The binder, a 114-residue nanobody, covered a mixed hydrophobic and polar surface on a carbohydrate-binding domain-containing protein from Eubacteriales. That surface was formed mainly by neighbouring strands, with a helix and loops at its edges.

Target sequence: MEYQVHTIGTRAELPACPVFLIDHFQWTCRRRPAAWGRMGYLRDTGLCVELVCEERDPLRVYHNPQDPVCRDSALEAFFAFGDLPGEPVRNDGFYCNFELNANGAMYAKLGRGRKNRRPLTPEEYALCSPRAQLGAQSWSAELTVPEALLASQLGRAPFSPGGQFFCNFYKISESPDIEHYVSFSPVDSEKPNFHLPECFARAVLI

Starting nanobody: QVQLQESGGGLVQAGGSLRLSCAASGSLDGINLMGWYRQAPGKQREFVAISYSLTTFYAGSVKGRFTISRDNAKNTVYLQMNSLEPEDTAVYYCNVVIRSGNYWGQGTQVTVSA

The predicted pose of the binder on its target:
Amino acid sequence: MEYQVHTIGTRAELPACPVFLIDHFQWTCRRRPAAWGRMGYLRDTGLCVELVCEERDPLRVYHNPQDPVCRDSALEAFFAFGDLPGEPVRNDGFYCNFELNANGAMYAKLGRGRKNRRPLTPEEYALCSPRAQLGAQSWSAELTVPEALLASQLGRAPFSPGGQFFCNFYKISESPDIEHYVSFSPVDSEKPNFHLPECFARAVLI
Amino acid sequence: QVQLQESGGGLVQAGGSLRLSCAASGSLDGINLMGWYRQAPGKQREFVAISYSLTTFYAGSVKGRFTISRDNAKNTVYLQMNSLEPEDTAVYYCNVVIRSGNYWGQGTQVTVSA
């Protein structure tokens, strides 16, 4: 899987970025919602991400920052980076994840390997500007992944012209009655686990 | 591979209507997103409309005037454009998104005269 990340001058240009489908249904799927998204690189800001799901009345019990929104209906964005530019990503390497429900509550962590990740600070969280919108037949989530945050964590610039990073996007609920797991890039795991950077798609900055 | 064939563009007076068609052929899995984008001279390509599953999405500038629809038996997407304005003048591109790729038509010119 590969995604071409367009550079945009304003957030209003995001709708012209390439669409990706979140359509690999994995493990137990009691629901099969249609989901998709767009991503662009906004100069001097970071990644702008919009995720959309055709799901009426999405489960949305959680309202607060860092609530476990994967137990609701959630849209998720994961990003991984090699230790040096051009290096392959590893499951024990640096990655971050951003998970939103239809209330716009976000759960987000970053760090090296699943066990060593920390939650975003309240200031870091606010820079992401997480939002959700409810429609009659669908809902959407959007966020910013701040370039300065990634640079501070990596000790290098995360984005350069023609450079690469790795990403995956998911639609999920762990609620038993509606349980489902859907990915943009297939996840090679016997049991449910989205925290596998080695399964992520290659993203190329254009 | 997916091949796209667009039709229905042309010249029309302001207030008029046109219907664009885009027929898709090739390796189309059961899940796809079909859409329309446009590009005016000297401007960036912009989103017009998307149809995916049971849901349609429109750019704010065309909502209420344009209608996207599909005939899944023919793998064809349509754009009904009503109440056309000179600002709608552009090359209109069909887009099909499947698991393996993002495919674009060659474009069809729509010209709206005052």
């Amino acid at each position: 899987m590969e995604y071409q990340v367009h550079t945009i001058g304003t957030r209003a240009e995001l709708p012209a970025c390439p669409v990706f489908l979140i359509d690999h249904f994995q493990w137990t799927c009691r629901r099969r919602p249609a989901a998709w998204g767009r991503m662009g690189y906004l100069r001097d800001t970071g990644l702008c991400v919009e995720l959309v799901c055709e799901e009426r009345d999405p489960l949305r019990v959680y309202h607060n920052p860092q609530d476990p929104v994967c137990r609701d209906s959630a849209l998720e964005a994961f990003f991984a980076f090699g230790d040096l530019p051009g290096e392959p990503v590893r499951n024990d390497g640096f990655y971050c994840n951003f998970e939103l429900n239809a209330n716009g509550a976000m759960y987000a962590k970053l760090g090296r390997g699943r066990k060593n990740r920390r939650p975003l600070t309240p200031e870091e969280y606010a820079l992401c500007s997480p939002r959700a919108q409810l429609g009659a037949q669908s809902w959407s989530a959007e966020l910013t992944v701040p370039e300065a945050l990634l640079a501070s964590q990596l000790g290098r610039a995360p984005f350069s012209p023609g450079g690469q990073f790795f990403c995956n996007f998911y639609k999920i609920s762990e609620s038993p009655d509606i349980e489902h797991y859907v990915s943009f890039s297939p996840v090679d795991s016997e049991k449910p686990n989205f925290h596998l950077p080695e399964c992520f798609a290659r993203a190329v900055l254009i | 591979q997916v091949q796209l064939q667009e039709s229905g563009g042309g010249l029309v007076q302001a207030g008029g209507s046109l219907r664009l068609s885009c027929a898709a052929s090739g390796s189309l899995d059961g899940i796809n997103l079909m859409g329309w984008y446009r590009q005016a001279p000297g401007k960036q390509r912009e989103f017009v409309a998307i149809s995916y599953s049971l849901t349609t999405f429109y750019a704010g500038s065309v909502k209420g005037r344009f209608t996207i629809s599909r005939d899944n038996a023919k793998n064809t997407v349509y754009l009904q454009m009503n109440s056309l304005e000179p600002e709608d003048t552009a090359v209109y591109y069909c887009n099909v998104v499947i698991r393996s790729g993002n495919y674009w038509g060659q474009g069809t010119q729509v010209t709206v005269s005052a």

Residues are numbered sequentially along each chain, not by an antibody scheme. The surface included the target's nonpolar Pro15, Val19, Leu21, Ala34 and Trp36 and its polar Asp23, His24 and Glu54. All structures and binding effects here were predicted by computer, and none is a laboratory result. Each round made substitutions in the parent, meaning the best design up to that point.

## Round 1: I50V

With I50V, computed binding went down. Ile50, in the binder's CDR2, had rested against target Trp36, and the variant could not be placed reliably on the target. Valine is one carbon shorter and may have left that indole ring less well covered.

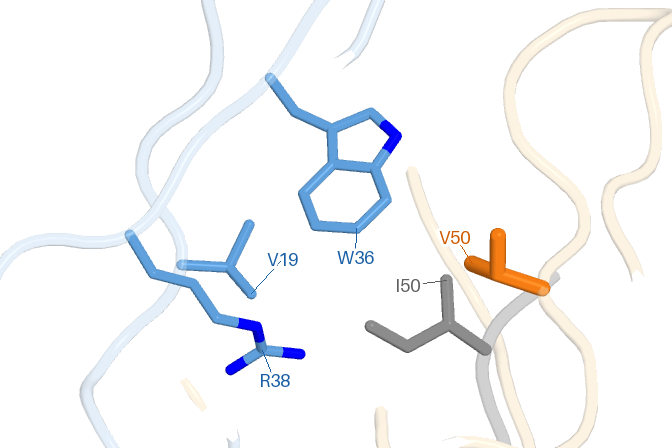
I50V near target Val19, Trp36 and Arg38, with the old side chain gray, the new one orange and the target's residues blue. Only one of the repeated predictions is pictured each time, with dashes for its possible hydrogen bonds; the text counts only contacts that most of the models share.

## Round 2: F57G

F57G raised computed binding and became the parent. Phe57 of CDR2 had touched target Trp36 and Val52, whereas glycine made no lasting contact. Lost packing does not explain a gain, although removing the ring may have relieved crowding.

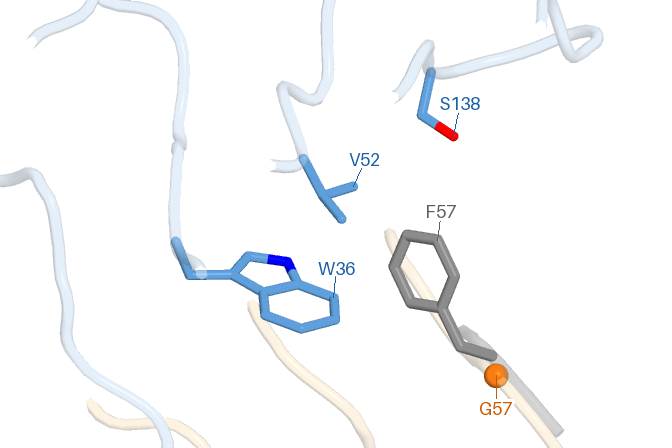
F57G beside target Trp36, Val52 and Ser138.

## Round 3: Y52N

Computed binding fell steeply with Y52N. The ring of Tyr52, in CDR2, had lain against target Leu21, Ala34 and Trp36, and no dependable pose emerged without it. A small polar amide was probably a poor cover for this hydrophobic patch.

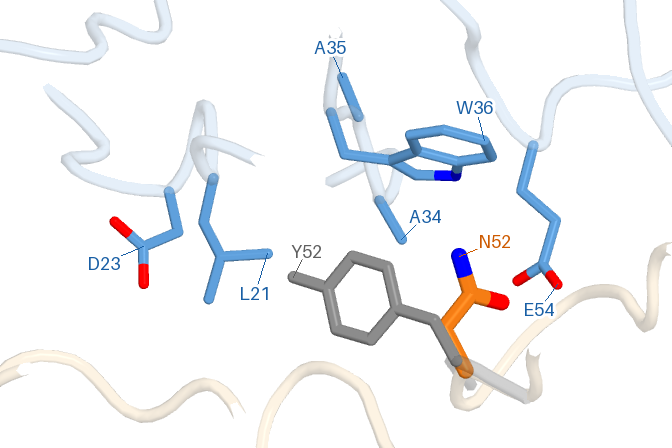
Y52N laid onto the earlier design's pose, near target Leu21, Ala34 and Trp36.

## Round 4: R99Y

R99Y sent computed binding far down. Arg99 in CDR3 had formed a salt bridge with target Asp23, hydrogen-bonded to its backbone and leaned on His24. The variant's position was uncertain, but tyrosine has no positive charge to offer the aspartate, a likely cause of the loss.

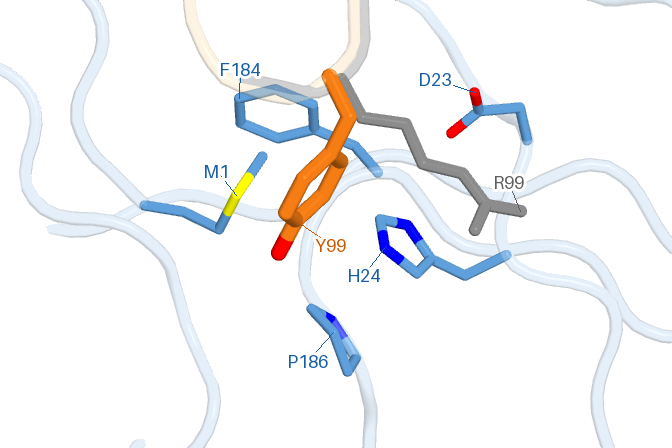
R99Y superimposed on the earlier design's pose, by target Asp23 and His24.

## Round 5: I31L

After I31L, computed binding went up, and the substitution was kept. In this CDR1 position, isoleucine and leucine alike only grazed target Leu21, so the contacts left the gain unexplained.

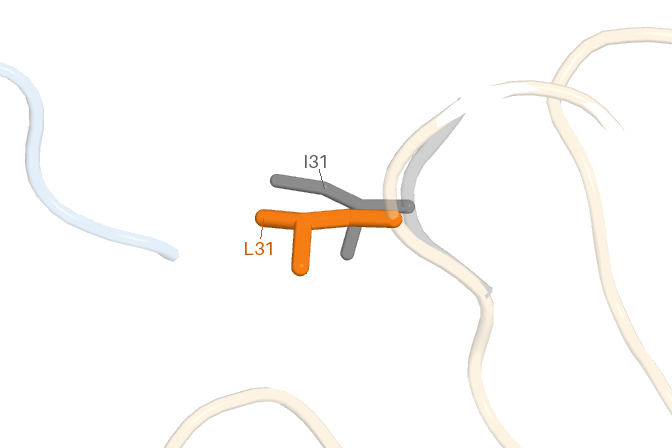
I31L, with no target residue near enough to be drawn.

## Round 6: Y52F/N102S

Y52F/N102S increased computed binding, and both substitutions were carried forward. Phe52 kept the packing on target Ala34 and Trp36 while trading Leu21 for Glu54. In CDR3, Ser102 gave up the hydrogen bond that Asn102 had made to the target's Val19 backbone. Elsewhere, binder Leu31 reached Ala34 and binder Leu33 left Leu21. An aromatic ring without a hydroxyl was evidently acceptable at position 52, but neither substitution could be credited alone.

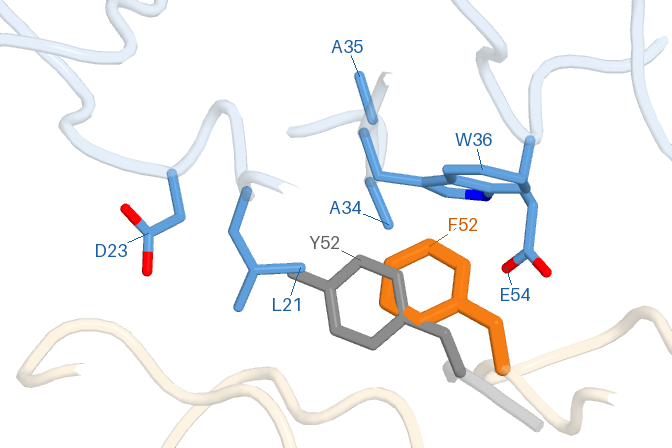
Y52F among target Leu21, Ala34, Trp36 and Glu54.

## Round 7: T55N

T55N brought a large drop in computed binding. Thr55 in CDR2 had packed against target Glu54 and hydrogen-bonded to it through both backbone and side chain. No reliable pose was found for the variant. Threonine's compact, branched shape may have suited this spot better than a longer amide.

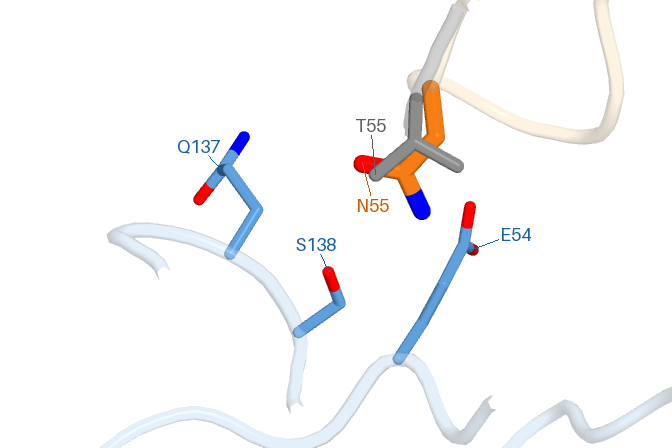
T55N laid onto the earlier design's pose, near target Glu54, Gln137 and Ser138.

## Round 8: L31F

Computed binding declined with L31F. Binder Phe31 retained the leucine's contact with target Ala34 and also reached target Phe25. The added contact did not translate into a gain, perhaps because the rigid ring fitted less comfortably than leucine.

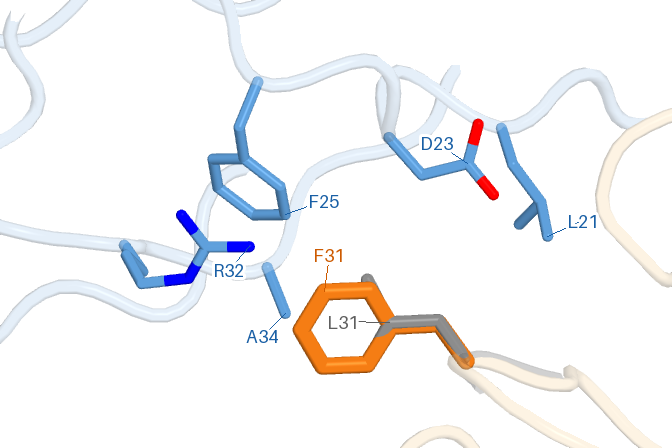
L31F near target Phe25 and Ala34.

## Round 9: S53R

With S53R, computed binding rose, giving a new parent. Ser53 in CDR2 had hydrogen-bonded to target Glu54. Arginine made a salt bridge to that residue and also lay against Ala34, while binder Leu31 gained contact with Asp23. The long side chain probably helped by combining charge pairing with nonpolar packing.

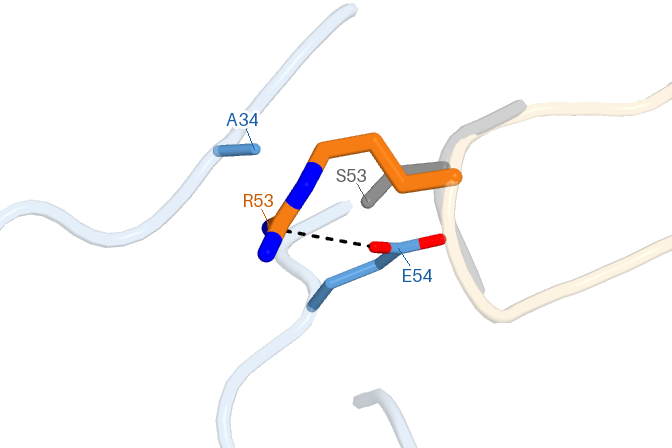
S53R with target Ala34 and Glu54.

## Round 10: R53N

R53N lowered computed binding. Binder Asn53 still touched and hydrogen-bonded to target Glu54, but the salt bridge and the packing on Ala34 were gone. Binder Phe52 gained Ala35, while Leu31 lost Asp23. A short neutral donor apparently could not replace arginine's charge and reach.

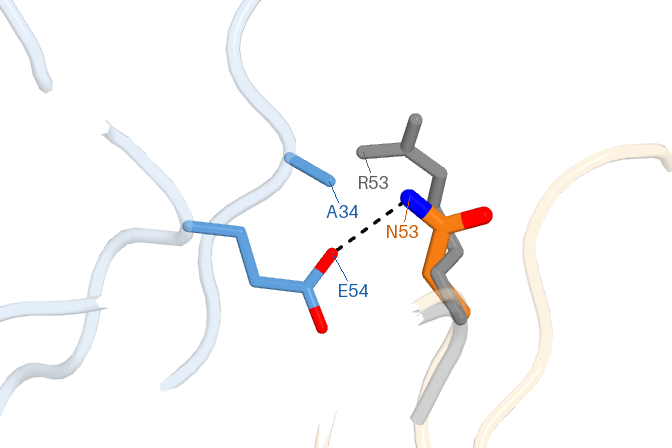
R53N next to target Ala34 and Glu54.

## Round 11: R99L

Computed binding dropped sharply after R99L, and the variant had no trustworthy pose. In this parent, Arg99 had hydrogen-bonded to target His24 in addition to its earlier interactions there and at Asp23. Leucine could supply neither the charge nor side-chain hydrogen bonds. Together with the tyrosine result, this suggested that bulk alone was insufficient.

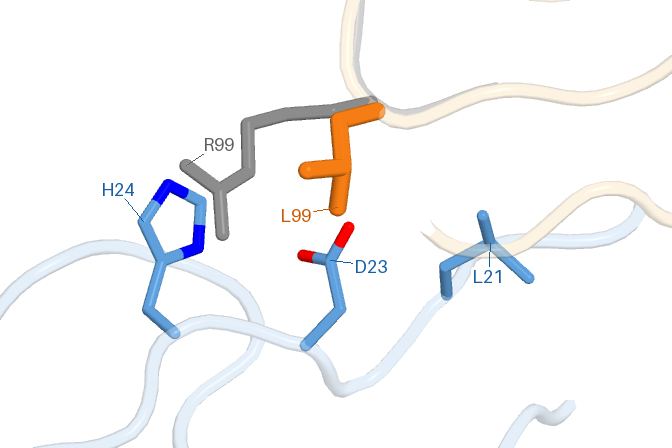
R99L overlaid on the earlier design's pose, near target Leu21, Asp23 and His24.

## Round 12: R53K

Under R53K, computed binding went down. Although positively charged, binder Lys53 made only a backbone hydrogen bond with target Glu54, losing the salt bridge and the Ala34 contact. Binder Phe52 regained Leu21, and Leu31 lost Asp23. Arginine's broad, flat guanidinium group therefore seemed to matter beyond its charge.

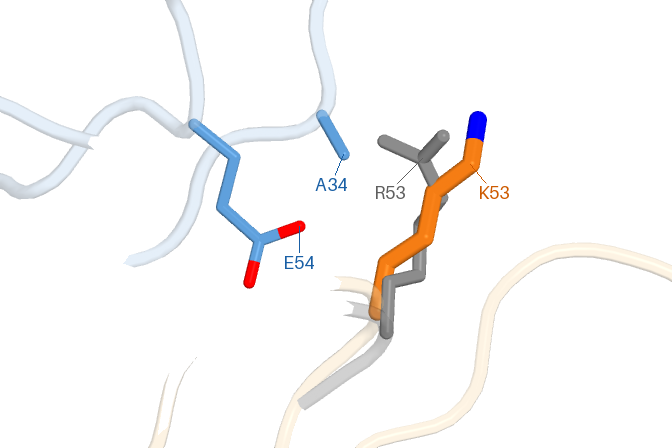
R53K alongside target Ala34 and Glu54.

## Round 13: L31Y/T55R

L31Y/T55R cut computed binding severely. In the parent, Leu31 had touched target Asp23 and Ala34, while Thr55 had bonded to Glu54 and packed against Gln137. Both replacements were larger, and the variant could not be positioned with confidence. Either might have been responsible, since other substitutions at each position had already proved unfavorable.

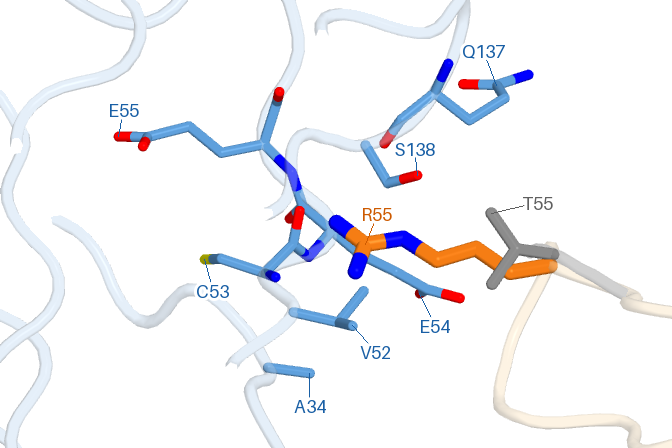
T55R laid onto the earlier design's pose, near target Glu54, Gln137 and Ser138.

## Round 14: V97I

V97I led to a fall in computed binding. At this CDR3 position, isoleucine met the same target residues as valine, Val19 and Leu21. The contacts offered no explanation, though the space may have been too snug for another carbon.

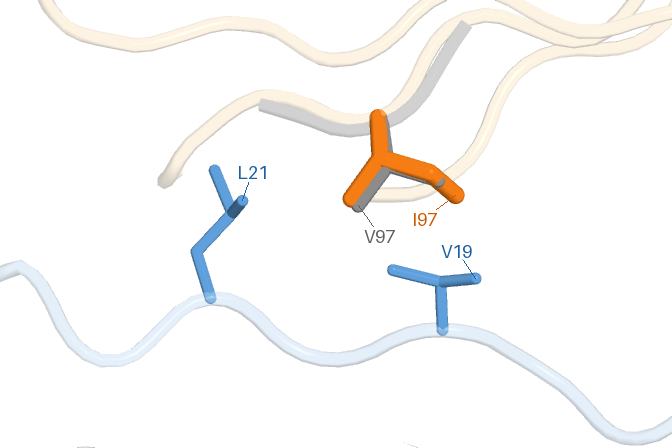
V97I against target Val19 and Leu21.

## Round 15: L33I

Computed binding was essentially unchanged by L33I, and the parent was retained. Ile33 in CDR1 kept the leucine's contacts with target Val19 and Trp36 and added Leu21. Binder Leu31 and Phe52 also gained Leu21, and framework Tyr37 reached Ala16. However, Val97 lost Leu21, and Leu31 and Arg99 no longer packed against Asp23. These shifts may have cancelled out.

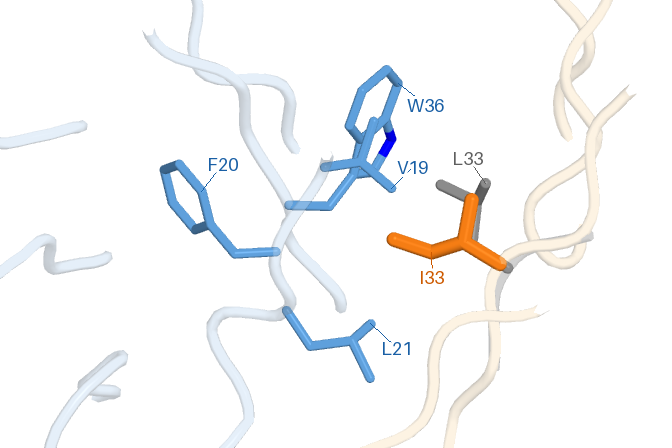
L33I facing target Val19, Leu21 and Trp36.

## Round 16: T55N

When T55N was repeated in the current parent, computed binding again went far down. This time a pose was obtained. Binder Asn55 preserved the interactions with target Glu54 and added a hydrogen bond to Ser138, but lost the packing on Gln137. Binder Phe52 gained Ala35, Arg53 packed against Glu54, and Leu31 lost Asp23. These modest changes did not account for so large a fall, which suggested that threonine's shape counted for more than an extra hydrogen bond.

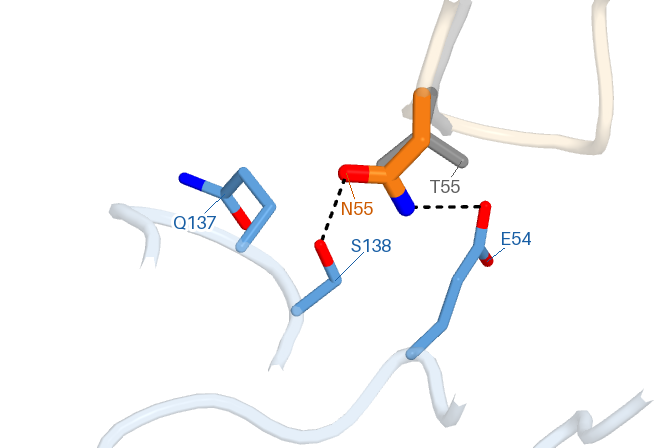
T55N with target Glu54, Gln137 and Ser138.

## Round 17: L31V

L31V reduced computed binding greatly. Binder Val31 lost the leucine's packing on target Asp23 and Ala34 and merely brushed Leu21, while Thr55 lost Gln137. Valine, like the original isoleucine, branches next to the backbone, and it is also shorter. Leucine probably offered a better reach without the bulk of a ring.

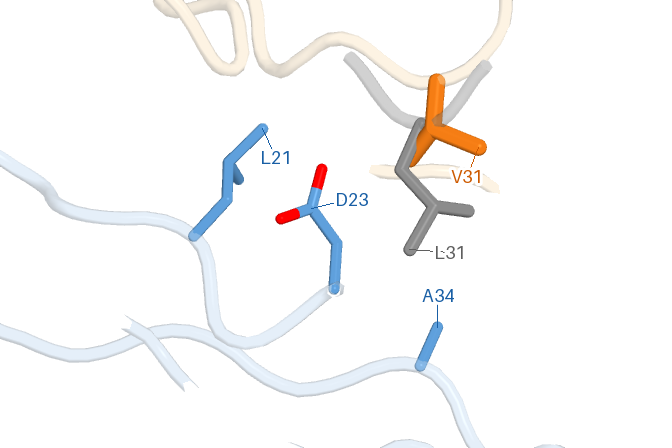
L31V near target Leu21, Asp23 and Ala34.

## Round 18: I50V/L54N

A steep decrease in computed binding followed I50V/L54N, with no credible pose. Binder Ile50 had covered target Trp36, and binder Leu54, also in CDR2, had packed against target Glu54 and made a backbone hydrogen bond to it. I50V had been unfavorable alone in an earlier parent, so the contribution of L54N remained unknown.

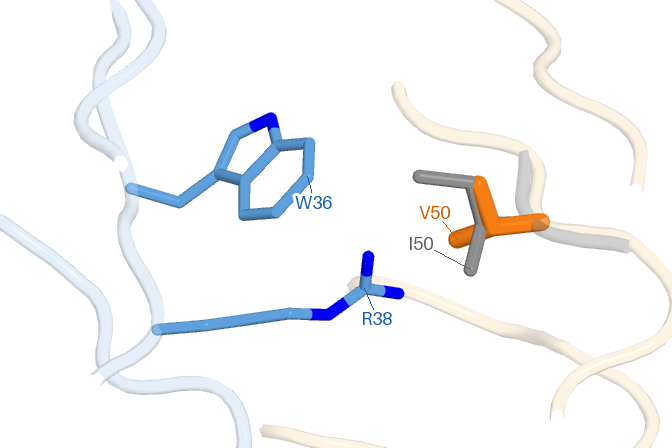
I50V superimposed on the earlier design's pose, beside target Trp36 and Arg38.

## The resulting design

The best design was the one from round 9, carrying I31L/Y52F/S53R/F57G/N102S. Its computed binding was far above that of the starting nanobody, and its interface was predicted with confidence.

Final nanobody: QVQLQESGGGLVQAGGSLRLSCAASGSLDGLNLMGWYRQAPGKQREFVAISFRLTTGYAGSVKGRFTISRDNAKNTVYLQMNSLEPEDTAVYYCNVVIRSGSYWGQGTQVTVSA

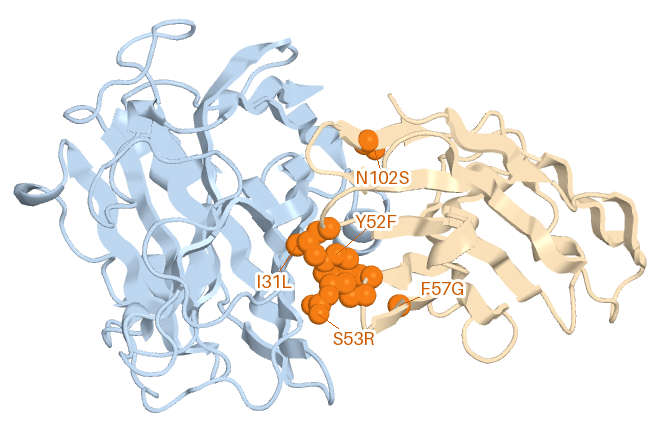
The whole final complex, with the target pale blue, the binder pale orange and the side chains that differ from the start as orange spheres.

The predictions favored a closely fitted hydrophobic centre over target Val19, Leu21, Ala34 and Trp36. In the binder, this meant leucine at 31, leucine or isoleucine at 33, isoleucine at 50, an aromatic ring at 52 and valine at 97. Framework Phe47 rested on target Pro15 but was never varied, and glycine was preferred to phenylalanine at binder position 57.

Around that centre, the predictions favored an arginine for each of two acidic target residues: Arg99 for Asp23, with His24 alongside, and Arg53 for Glu54. Binder Leu54 and Thr55 completed the hold on Glu54, and threonine was strongly preferred to asparagine at 55. The changes to avoid were replacing either arginine, even with lysine at 53, putting a small polar residue at 52, shortening the side chain at 31 or 50, and enlarging it at 31 or 97.